# Side-chain swaps in a minibinder against a Dialister Sel1 repeat protein

The target was a Sel1 repeat protein from Dialister.

Target sequence: MGIRFYQGACRNDAKALAFFREADRLGHMKAGRWIGLLYANGKGVPRDFKKAASWYKKSADKGDITATWLLGELYEKGEGLSQSYEKTFSLYQRAAERTDIIGAPAMTRLGRLYEKGLGCPKDTAKAEELYQKAAEAGYEEAKADLARLHG

Starting binder: SLRKEMIDINIELLDILSSNLPLSLMPEFREIAASYDRTNERLLRASRGEGSSEESREIGRLLRELRRALERLERKIARKLRREARESGGSQ

The predicted pose of the binder on its target:
């Protein structure tokens, strides 16, 4: 049901929201992440970054790694929230505690904060370590960051 | 409940589709998604008509098979992503 409605078919976005709301009522920890994505992208609802942040936080509080770094991105960009590199860093660091492919986007993003000294002292050695771990987990984006550091 | 289990599996399929699913594994994903759809149709028919204990147990069995297939697919995705990472770093 939800997979069919989300696969880019915008005419069914309202049915996707209803599906994920039911999943949330039943306690599925990832439901809030998907609802947040609908709000962040204006799918089936008007775009609303404040609501996206609230729904991401609900899933992040239940342990959803992806919701945790998505919320970090909202703080990084100041979308729906007051911009804060300190909160960004804390959220990426929390999500990067998972070191497999699920945590790799967070490791990469945390590495970029270390590389630029945003929310933390600049540390290119730590950035390289994080990019390397994410690349070893199979995350292609990290390979580009690692190459850029070395080139 | 069977409804809760169907929702859980649907969300996991969506996670796989929206993430780093290698193209070489798309056929296996599509086969699992097709099996999910057939099982969901059985659940819908059972909920409209007179569901039987036997049909409910069979739907439950199919859902357990789907979960095992999803777990296997997730392991294959992780292995393929790691292998591709080594190959890009190790062609000497």
């Amino acid at each position: 049901m939800g997979i069919r409605f989300y696969q880019g078919a915008c005419r069914n976005d309202a049915k996707a929201l209803a599906f994920f709301r039911e999943a949330d009522r039943l306690g599925h920890m990832k439901a809030g992440r998907w609802i947040g994505l609908l709000y962040a992208n204006g799918k089936g609802v008007p775009r609303d970054f404040k609501k996206a942040a609230s729904w991401y936080k609900k899933s992040a509080d239940k342990g959803d790694i992806t919701a945790t770094w998505l919320l970090g991105e909202l703080y990084e960009k100041g979308e729906g929230l007051s911009q804060s590199y300190e909160k960004t860093f804390s959220l990426y660091q929390r999500a990067a505690e998972r070191t497999d492919i699920i945590g790799a986007p967070a490791m990469t993003r945390l590495g970029r904060l270390y590389e630029k000294g945003l929310g933390c002292p600049k540390d290119t050695a730590k950035a390289e370590e994080l990019y390397q771990k994410a690349a070893e987990a199979g995350y292609e984006e990290a390979k580009a960051d690692l190459a850029r550091l070395h080139g | 409940s069977l409804r809760k289990e169907m929702i859980d599996i649907n969300i996991e399929l969506l996670d796989i589709l929206s993430s780093n699913l290698p193209l070489s594994l798309m056929p296996e994903f599509r086969e699992i998604a097709a099996s999910y759809d057939r099982t969901n149709e059985r659940l819908l028919r059972a909920s409209r008509g007179e569901g039987s204990s036997e049909e409910s147990r069979e739907i439950g069995r199919l859902l357990r098979e789907l979960r095992r297939a999803l777990e296997r697919l997730e392991r294959k995705i992780a292995r393929k992503l790691r292998r591709e990472a080594r190959e890009s770093g190790g062609s000497q």

Every structure and binding outcome here was computed, and none was measured.

## Round 1

When L to K at position 17 and A to N at position 78 were introduced, the predicted complex was tighter. Binder K17 gave up leucine's contact with target Q7, N78 grazed target D100 and I101, and binder R82 gained a hydrogen bond to the backbone of target T99. Neither swap was tested alone, and both entered the parent sequence.

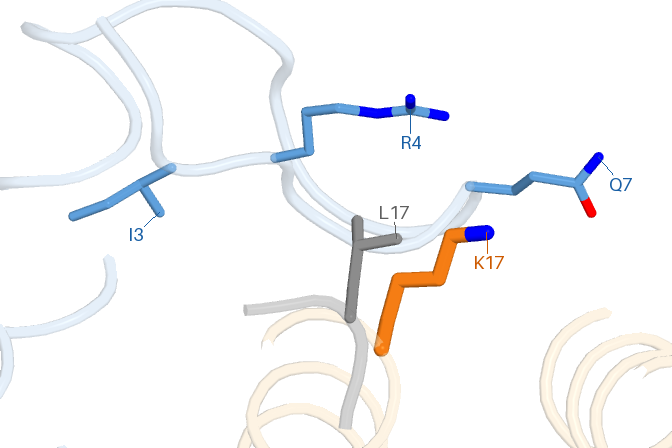
L to K at position 17 near target I3, R4 and Q7, with the old side chain gray, the new one orange and target residues blue. Dashes in these pictures mark polar contacts in a single prediction; the discussion ignores those that don't recur across predictions.

## Round 2

A to I at position 33, N to V at position 78 and A to L at position 85 brought a large decline in predicted affinity. Binder A85 had sat lightly against target A135, E136, G138 and K143, so leucine may have crowded them. No reliable binding arrangement emerged to test that idea, and the parent sequence stayed.

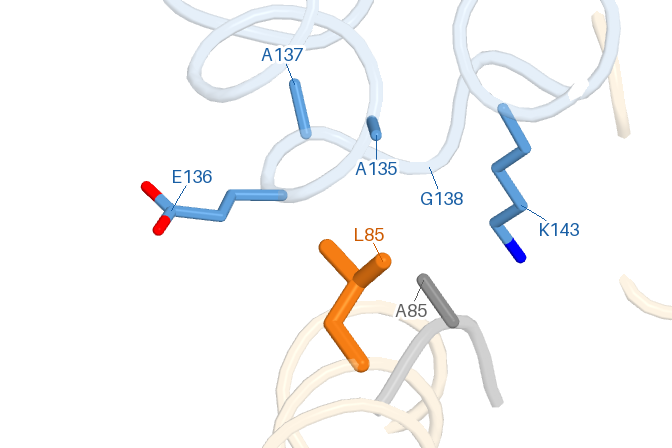
A to L at position 85, with target A135, E136, A137, G138 and K143.

## Round 3

With N to P at position 20 and N to E at position 40, predicted affinity rose. Neither asparagine had touched the target consistently. Now the binder's loop residue P20 rested on target I101, E40 hydrogen-bonded to target Q7, and binder F29 reached target F5. Putting idle positions to work probably helped, and both swaps were kept.

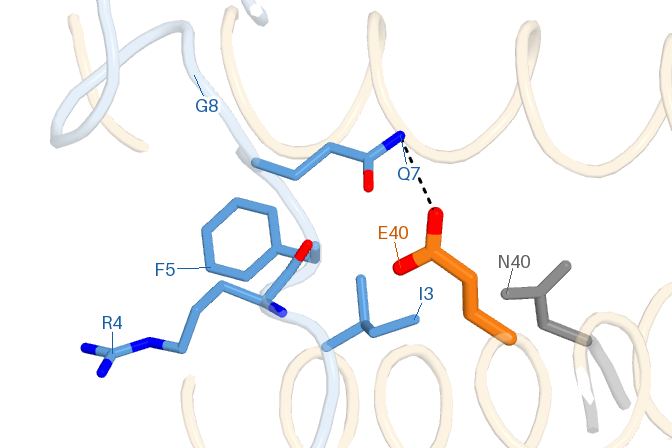
N to E at position 40, with target I3, R4, F5, Q7 and G8.

## Round 4

After E to L at position 12 and A to F at position 85, modelled binding deteriorated. Leucine could not replace binder E12's salt bridge to target K30. F85 spread from target E136 onto A135 and K143, but binder S88 lost its hydrogen bond to K143. The extra packing apparently did not repay the polar losses, and both swaps were dropped.

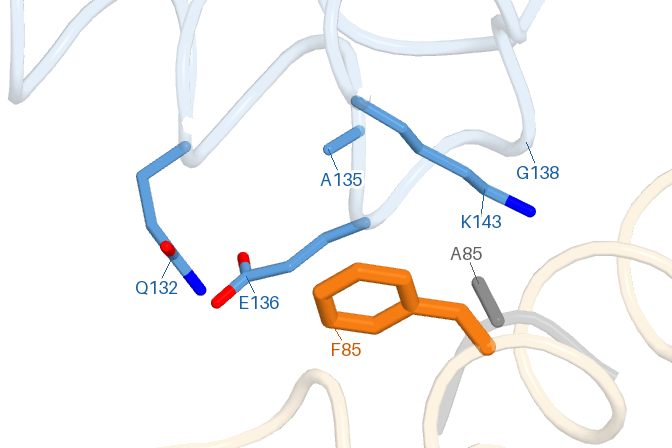
A to F at position 85, with target Q132, A135, E136, G138 and K143.

## Round 5

With D to Y at position 8 and L to Q at position 81, the binder was predicted to bind far less tightly. Binder Y8 still lay against target H28, but polar Q81 only skimmed target I101, a likely better match for leucine. The binder shifted, and its F29 and A33 left target F5. Neither swap was kept.

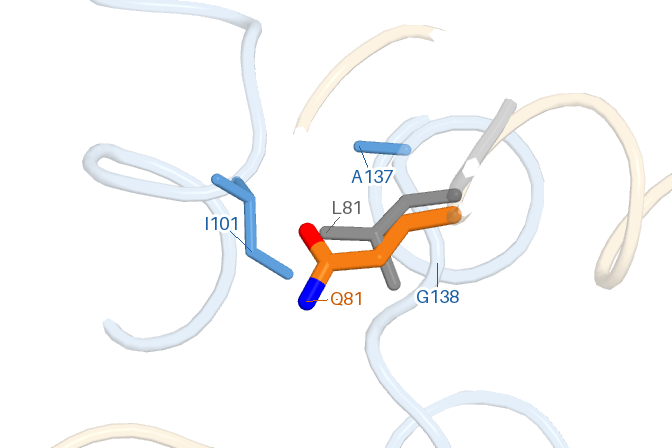
L to Q at position 81, with target I101, A137 and G138.

## Round 6

When N to A at position 10, L to I at position 21 and R to P at position 67 were introduced, the predicted complex was about as tight as before. Binder A10 kept target F19 but lost Y6, while positions 21 and 67 stayed off the interface. Binder contacts with target F5 and I101 also thinned, at no clear cost. The parent sequence stood.

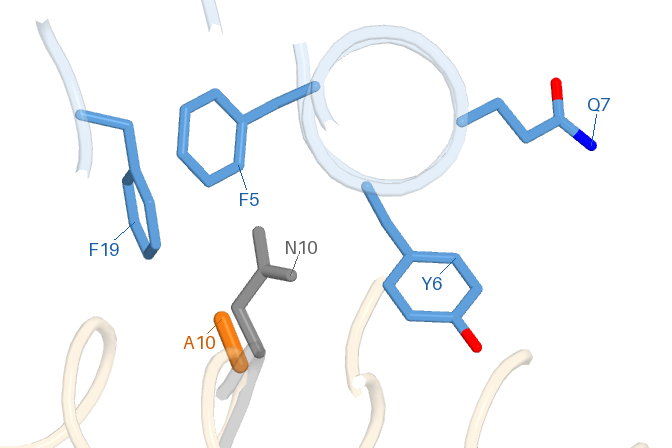
N to A at position 10, with target F5, Y6, Q7 and F19.

## Round 7

I to S at position 11 and S to F at position 18 sent predicted affinity far below that of the parent sequence. Binder I11 had nestled against target F19, H28 and K30, a space that small, polar serine would fill poorly. Phenylalanine might also have crowded target W34, which binder S18 had brushed. The model could not place this variant with confidence, and it was dropped.

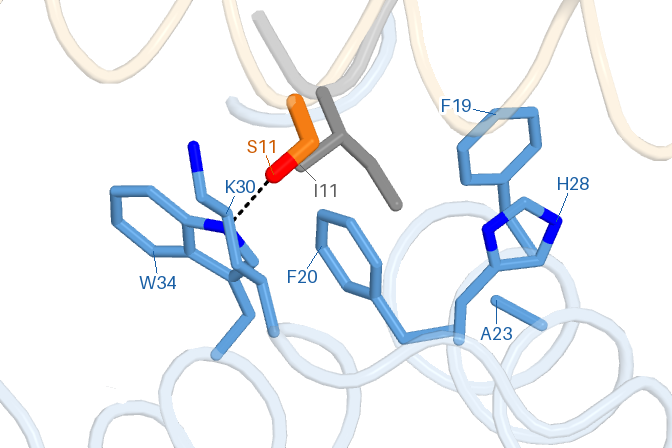
I to S at position 11, with target F19, F20, A23, H28, K30 and W34.

## Round 8

With D to Q at position 8 and R to M at position 82, computed affinity fell sharply. Binder Q8 added a hydrogen bond to target H28, and binder K4 and I7 also reached that histidine. M82, however, lost arginine's packing on target A137 and only grazed E136, which may have outweighed those gains. Both swaps were discarded.

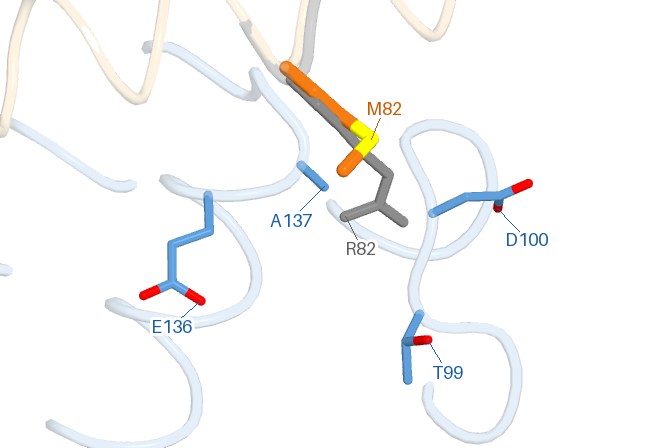
R to M at position 82, with target T99, D100, E136 and A137.

## Round 9

After N to W at position 10, L to R at position 13 and Y to F at position 36, predicted binding deteriorated badly. Binder W10 held target F19 but not Y6, and positions 13 and 36 both lost target F5. The binder shifted, pulling its I11 off target F19 and its L14 off Y6. Added bulk and charge may have disrupted this aromatic patch, and nothing was carried forward.

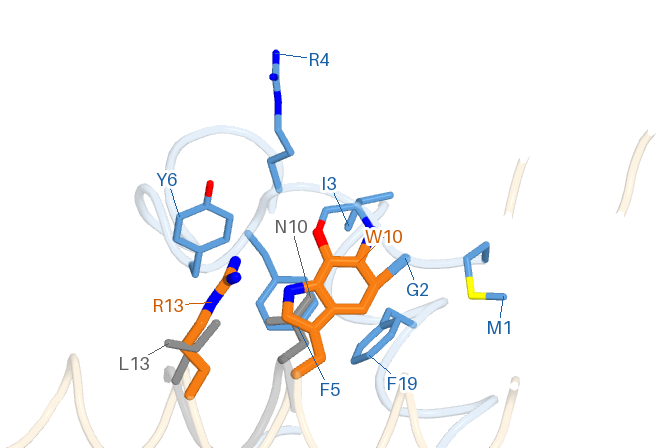
N to W at position 10 and L to R at position 13, with target residues M1 through Y6 and F19.

## Round 10

With D to E at position 8, N to A at position 10 and L to A at position 14, the modelled binder held the target less tightly. Binder E8 kept target H28, and A10 had been tolerated in round 6. That cast suspicion on position 14, where leucine had touched target Y6, F20 and W34 but the shorter alanine reached only W34. The parent sequence was retained.

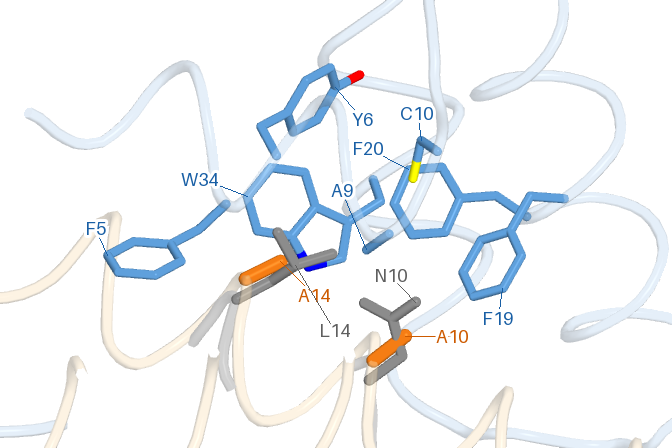
L to A at position 14 and N to A at position 10, with target F5, Y6, F19, F20 and W34 among those drawn.

## Round 11

When D to F at position 37 and L to Y at position 81 were introduced, the predicted complex was much weaker. Binder F37 settled on target I3 and R4, and Y81 stayed on target I101. But the binder moved, its P20 leaving I101 and its F29 and A33 leaving target F5. The rings perhaps fitted only by displacing their neighbors, and neither was kept.

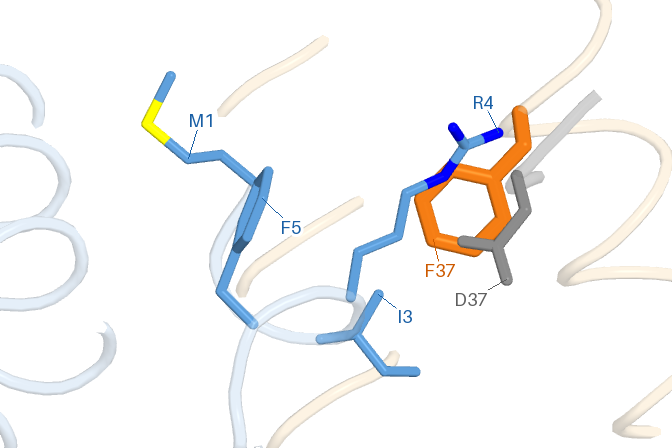
D to F at position 37, with target M1, I3, R4 and F5.

## Round 12

I to M at position 7 and A to I at position 33 lowered predicted affinity. Binder M7 covered target F19, E22 and A23 just as isoleucine had, while binder positions 29 and 33 lost target F5. New contacts formed with target M1, G2 and Q7, so the cause was unclear. The parent sequence was unchanged.

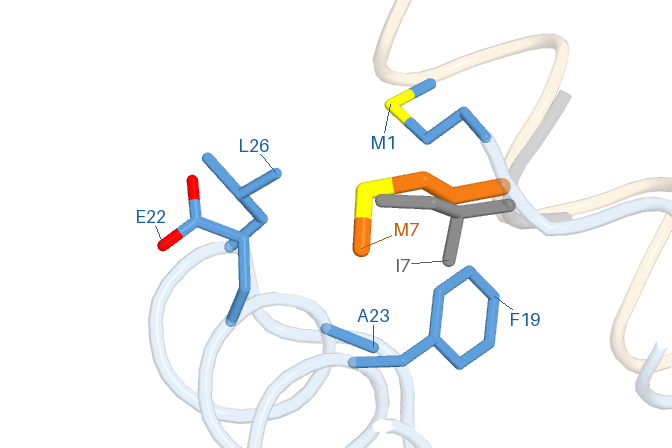
I to M at position 7, with target M1, F19, E22, A23 and L26.

## Round 13

With L to N at position 13 and E to W at position 40, expected affinity fell steeply. The swaps removed the binder leucine that had leaned on target F5 and the glutamate that had hydrogen-bonded to target Q7. Either could have mattered, but no dependable complex was modelled, and both were dropped.

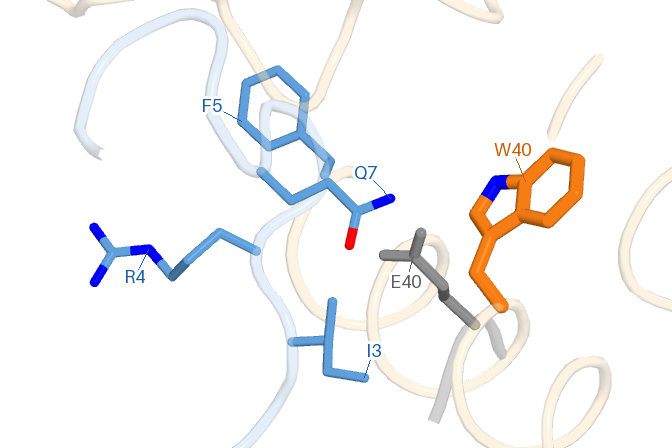
E to W at position 40, laid onto the parent's pose, with target I3, R4, F5 and Q7.

## Round 14

After D to E at position 37, R to P at position 67 and E to V at position 71, predicted binding improved. None of the new residues touched the target steadily, so their own contacts did not explain it. Elsewhere, binder I11 gained target F20 and E40 bonded to the backbone of target G2, while binder F29 and A33 left target F5. All three swaps joined the parent sequence.

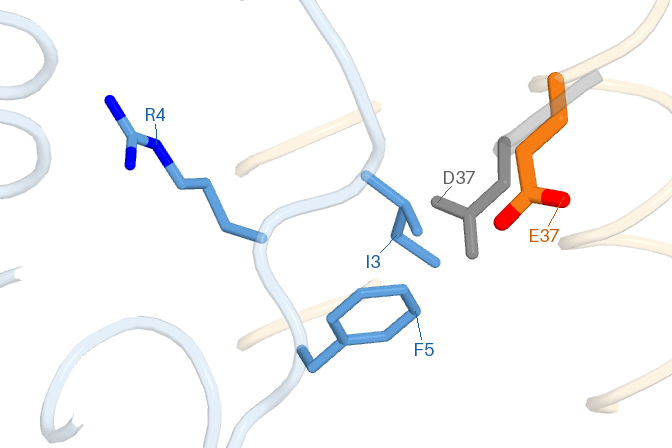
D to E at position 37, with target I3, R4 and F5.

## Round 15

With R to F at position 82 and A to V at position 85, the binder was expected to bind much less tightly. Binder F82 touched target E136 but lost A137 and arginine's hydrogen bond to the T99 backbone, which phenylalanine's ring cannot make. V85 widened its contact to target A135, G138 and K143, yet binder I11 lost target F20. Neither swap was kept.

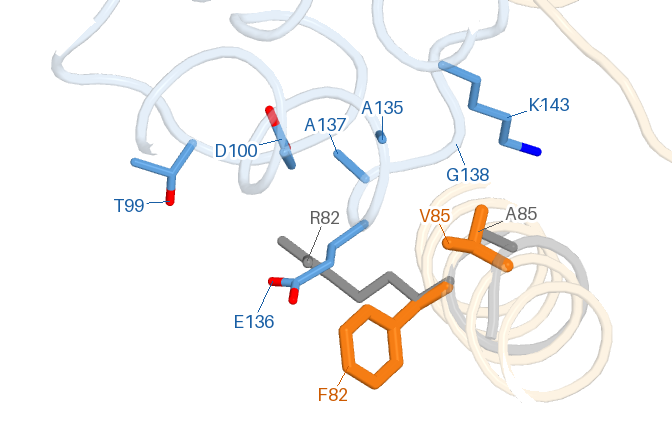
A to V at position 85 and R to F at position 82, with target T99, D100, A135 through G138 and K143.

## Round 16

When I to E at position 11 and D to L at position 15 were introduced, the modelled complex was far weaker. Binder E11 hydrogen-bonded to target H28 but abandoned F19, F20 and K30. L15 lay against target F20, K30 and W34, without aspartate's salt bridges to K30 and R33 or its hydrogen bond to W34. The binder docked differently, probably because charge and hydrophobicity had traded places, and the variant was dropped.

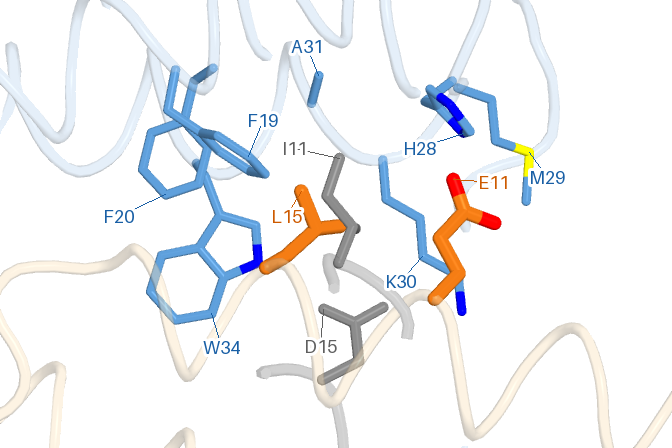
I to E at position 11 and D to L at position 15, with target F19, F20, H28, K30 and W34 among those drawn.

## Round 17

I to K at position 11 and E to D at position 37 produced a steep decline in predicted affinity, with no trustworthy docking. Earlier parent sequences had docked with D37, so binder K11 was the likelier cause. It would put a positive charge beside target F19, F20 and the similarly charged K30. The parent sequence stayed.

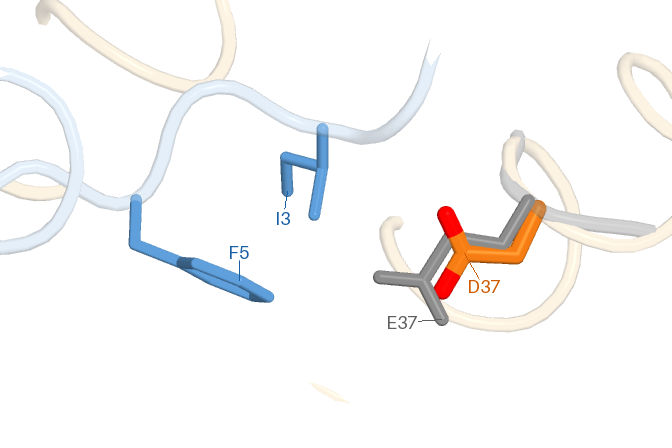
E to D at position 37, laid onto the parent's pose, with target I3 and F5.

## Round 18

With K to R at position 4 and R to M at position 82, predicted affinity fell a long way. Binder R4 stayed on target L26 and added a hydrogen bond to its backbone. M82 kept target A137 but lost the bond to T99, while binder I11 and E40 lost target F20 and G2, respectively. As in rounds 8 and 15, removing the arginine was the suspected cause, though never isolated. Both swaps were dropped.

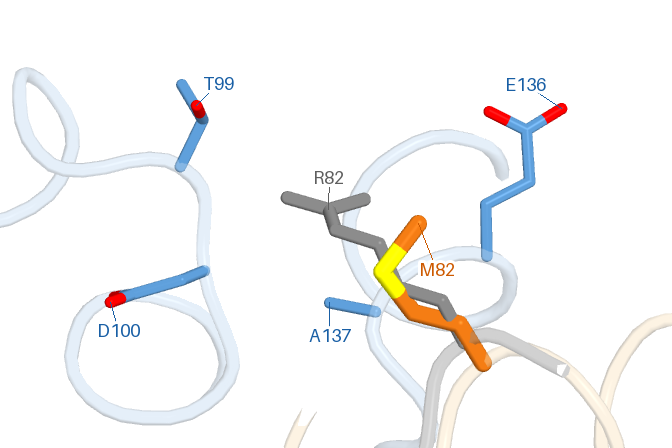
R to M at position 82, with target T99, D100, E136 and A137.

## What the predictions favor

The best design came from round 14 and carried K17, P20, E37, E40, P67, V71 and N78. It had a confidently modelled interface and was predicted to bind far better than the starting binder.

Final binder: SLRKEMIDINIELLDIKSSPLPLSLMPEFREIAASYERTEERLLRASRGEGSSEESREIGRLLRELPRALVRLERKINRKLRREARESGGSQ

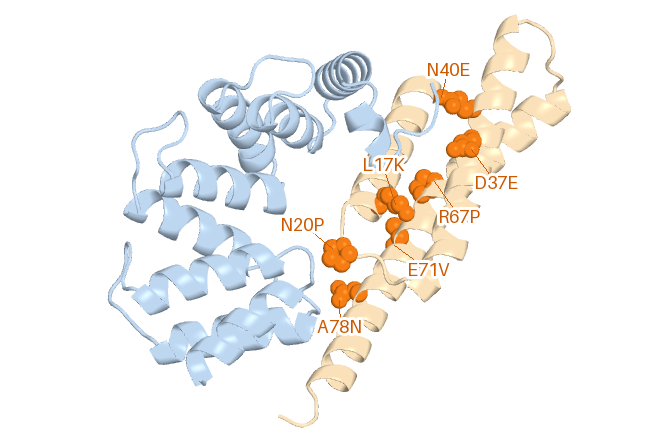
The final complex, with the target pale blue, the binder pale orange and side chains that differ from the start as orange spheres.

Swaps always came in groups, so preferences at single positions are inferences. The predictions favored a hydrophobic stripe on the binder's first helix: I7 against target F19, E22 and A23, I11 against F19, F20, H28 and K30, and L14 against F5, F20 and W34. Beside it they favored complementary charges, with binder E12 and D15 facing target K30, D15 also engaging R33 and W34, and binder R3 facing target E22.

Around that core, the preferred designs had binder P20 and L81 on target I101, and E40 near the start of the target chain. They also kept an arginine at binder position 82 to reach the target T99 backbone, and a small A85 with S88 bonded to target K143.

The predictions disfavored polar or charged residues at binder positions 11, 13 and 81, shrinking L14, removing the acids at 12 and 15, replacing R82, and adding bulk at 33 or 85. Extra local contacts often came with weaker predicted binding when established ones were lost.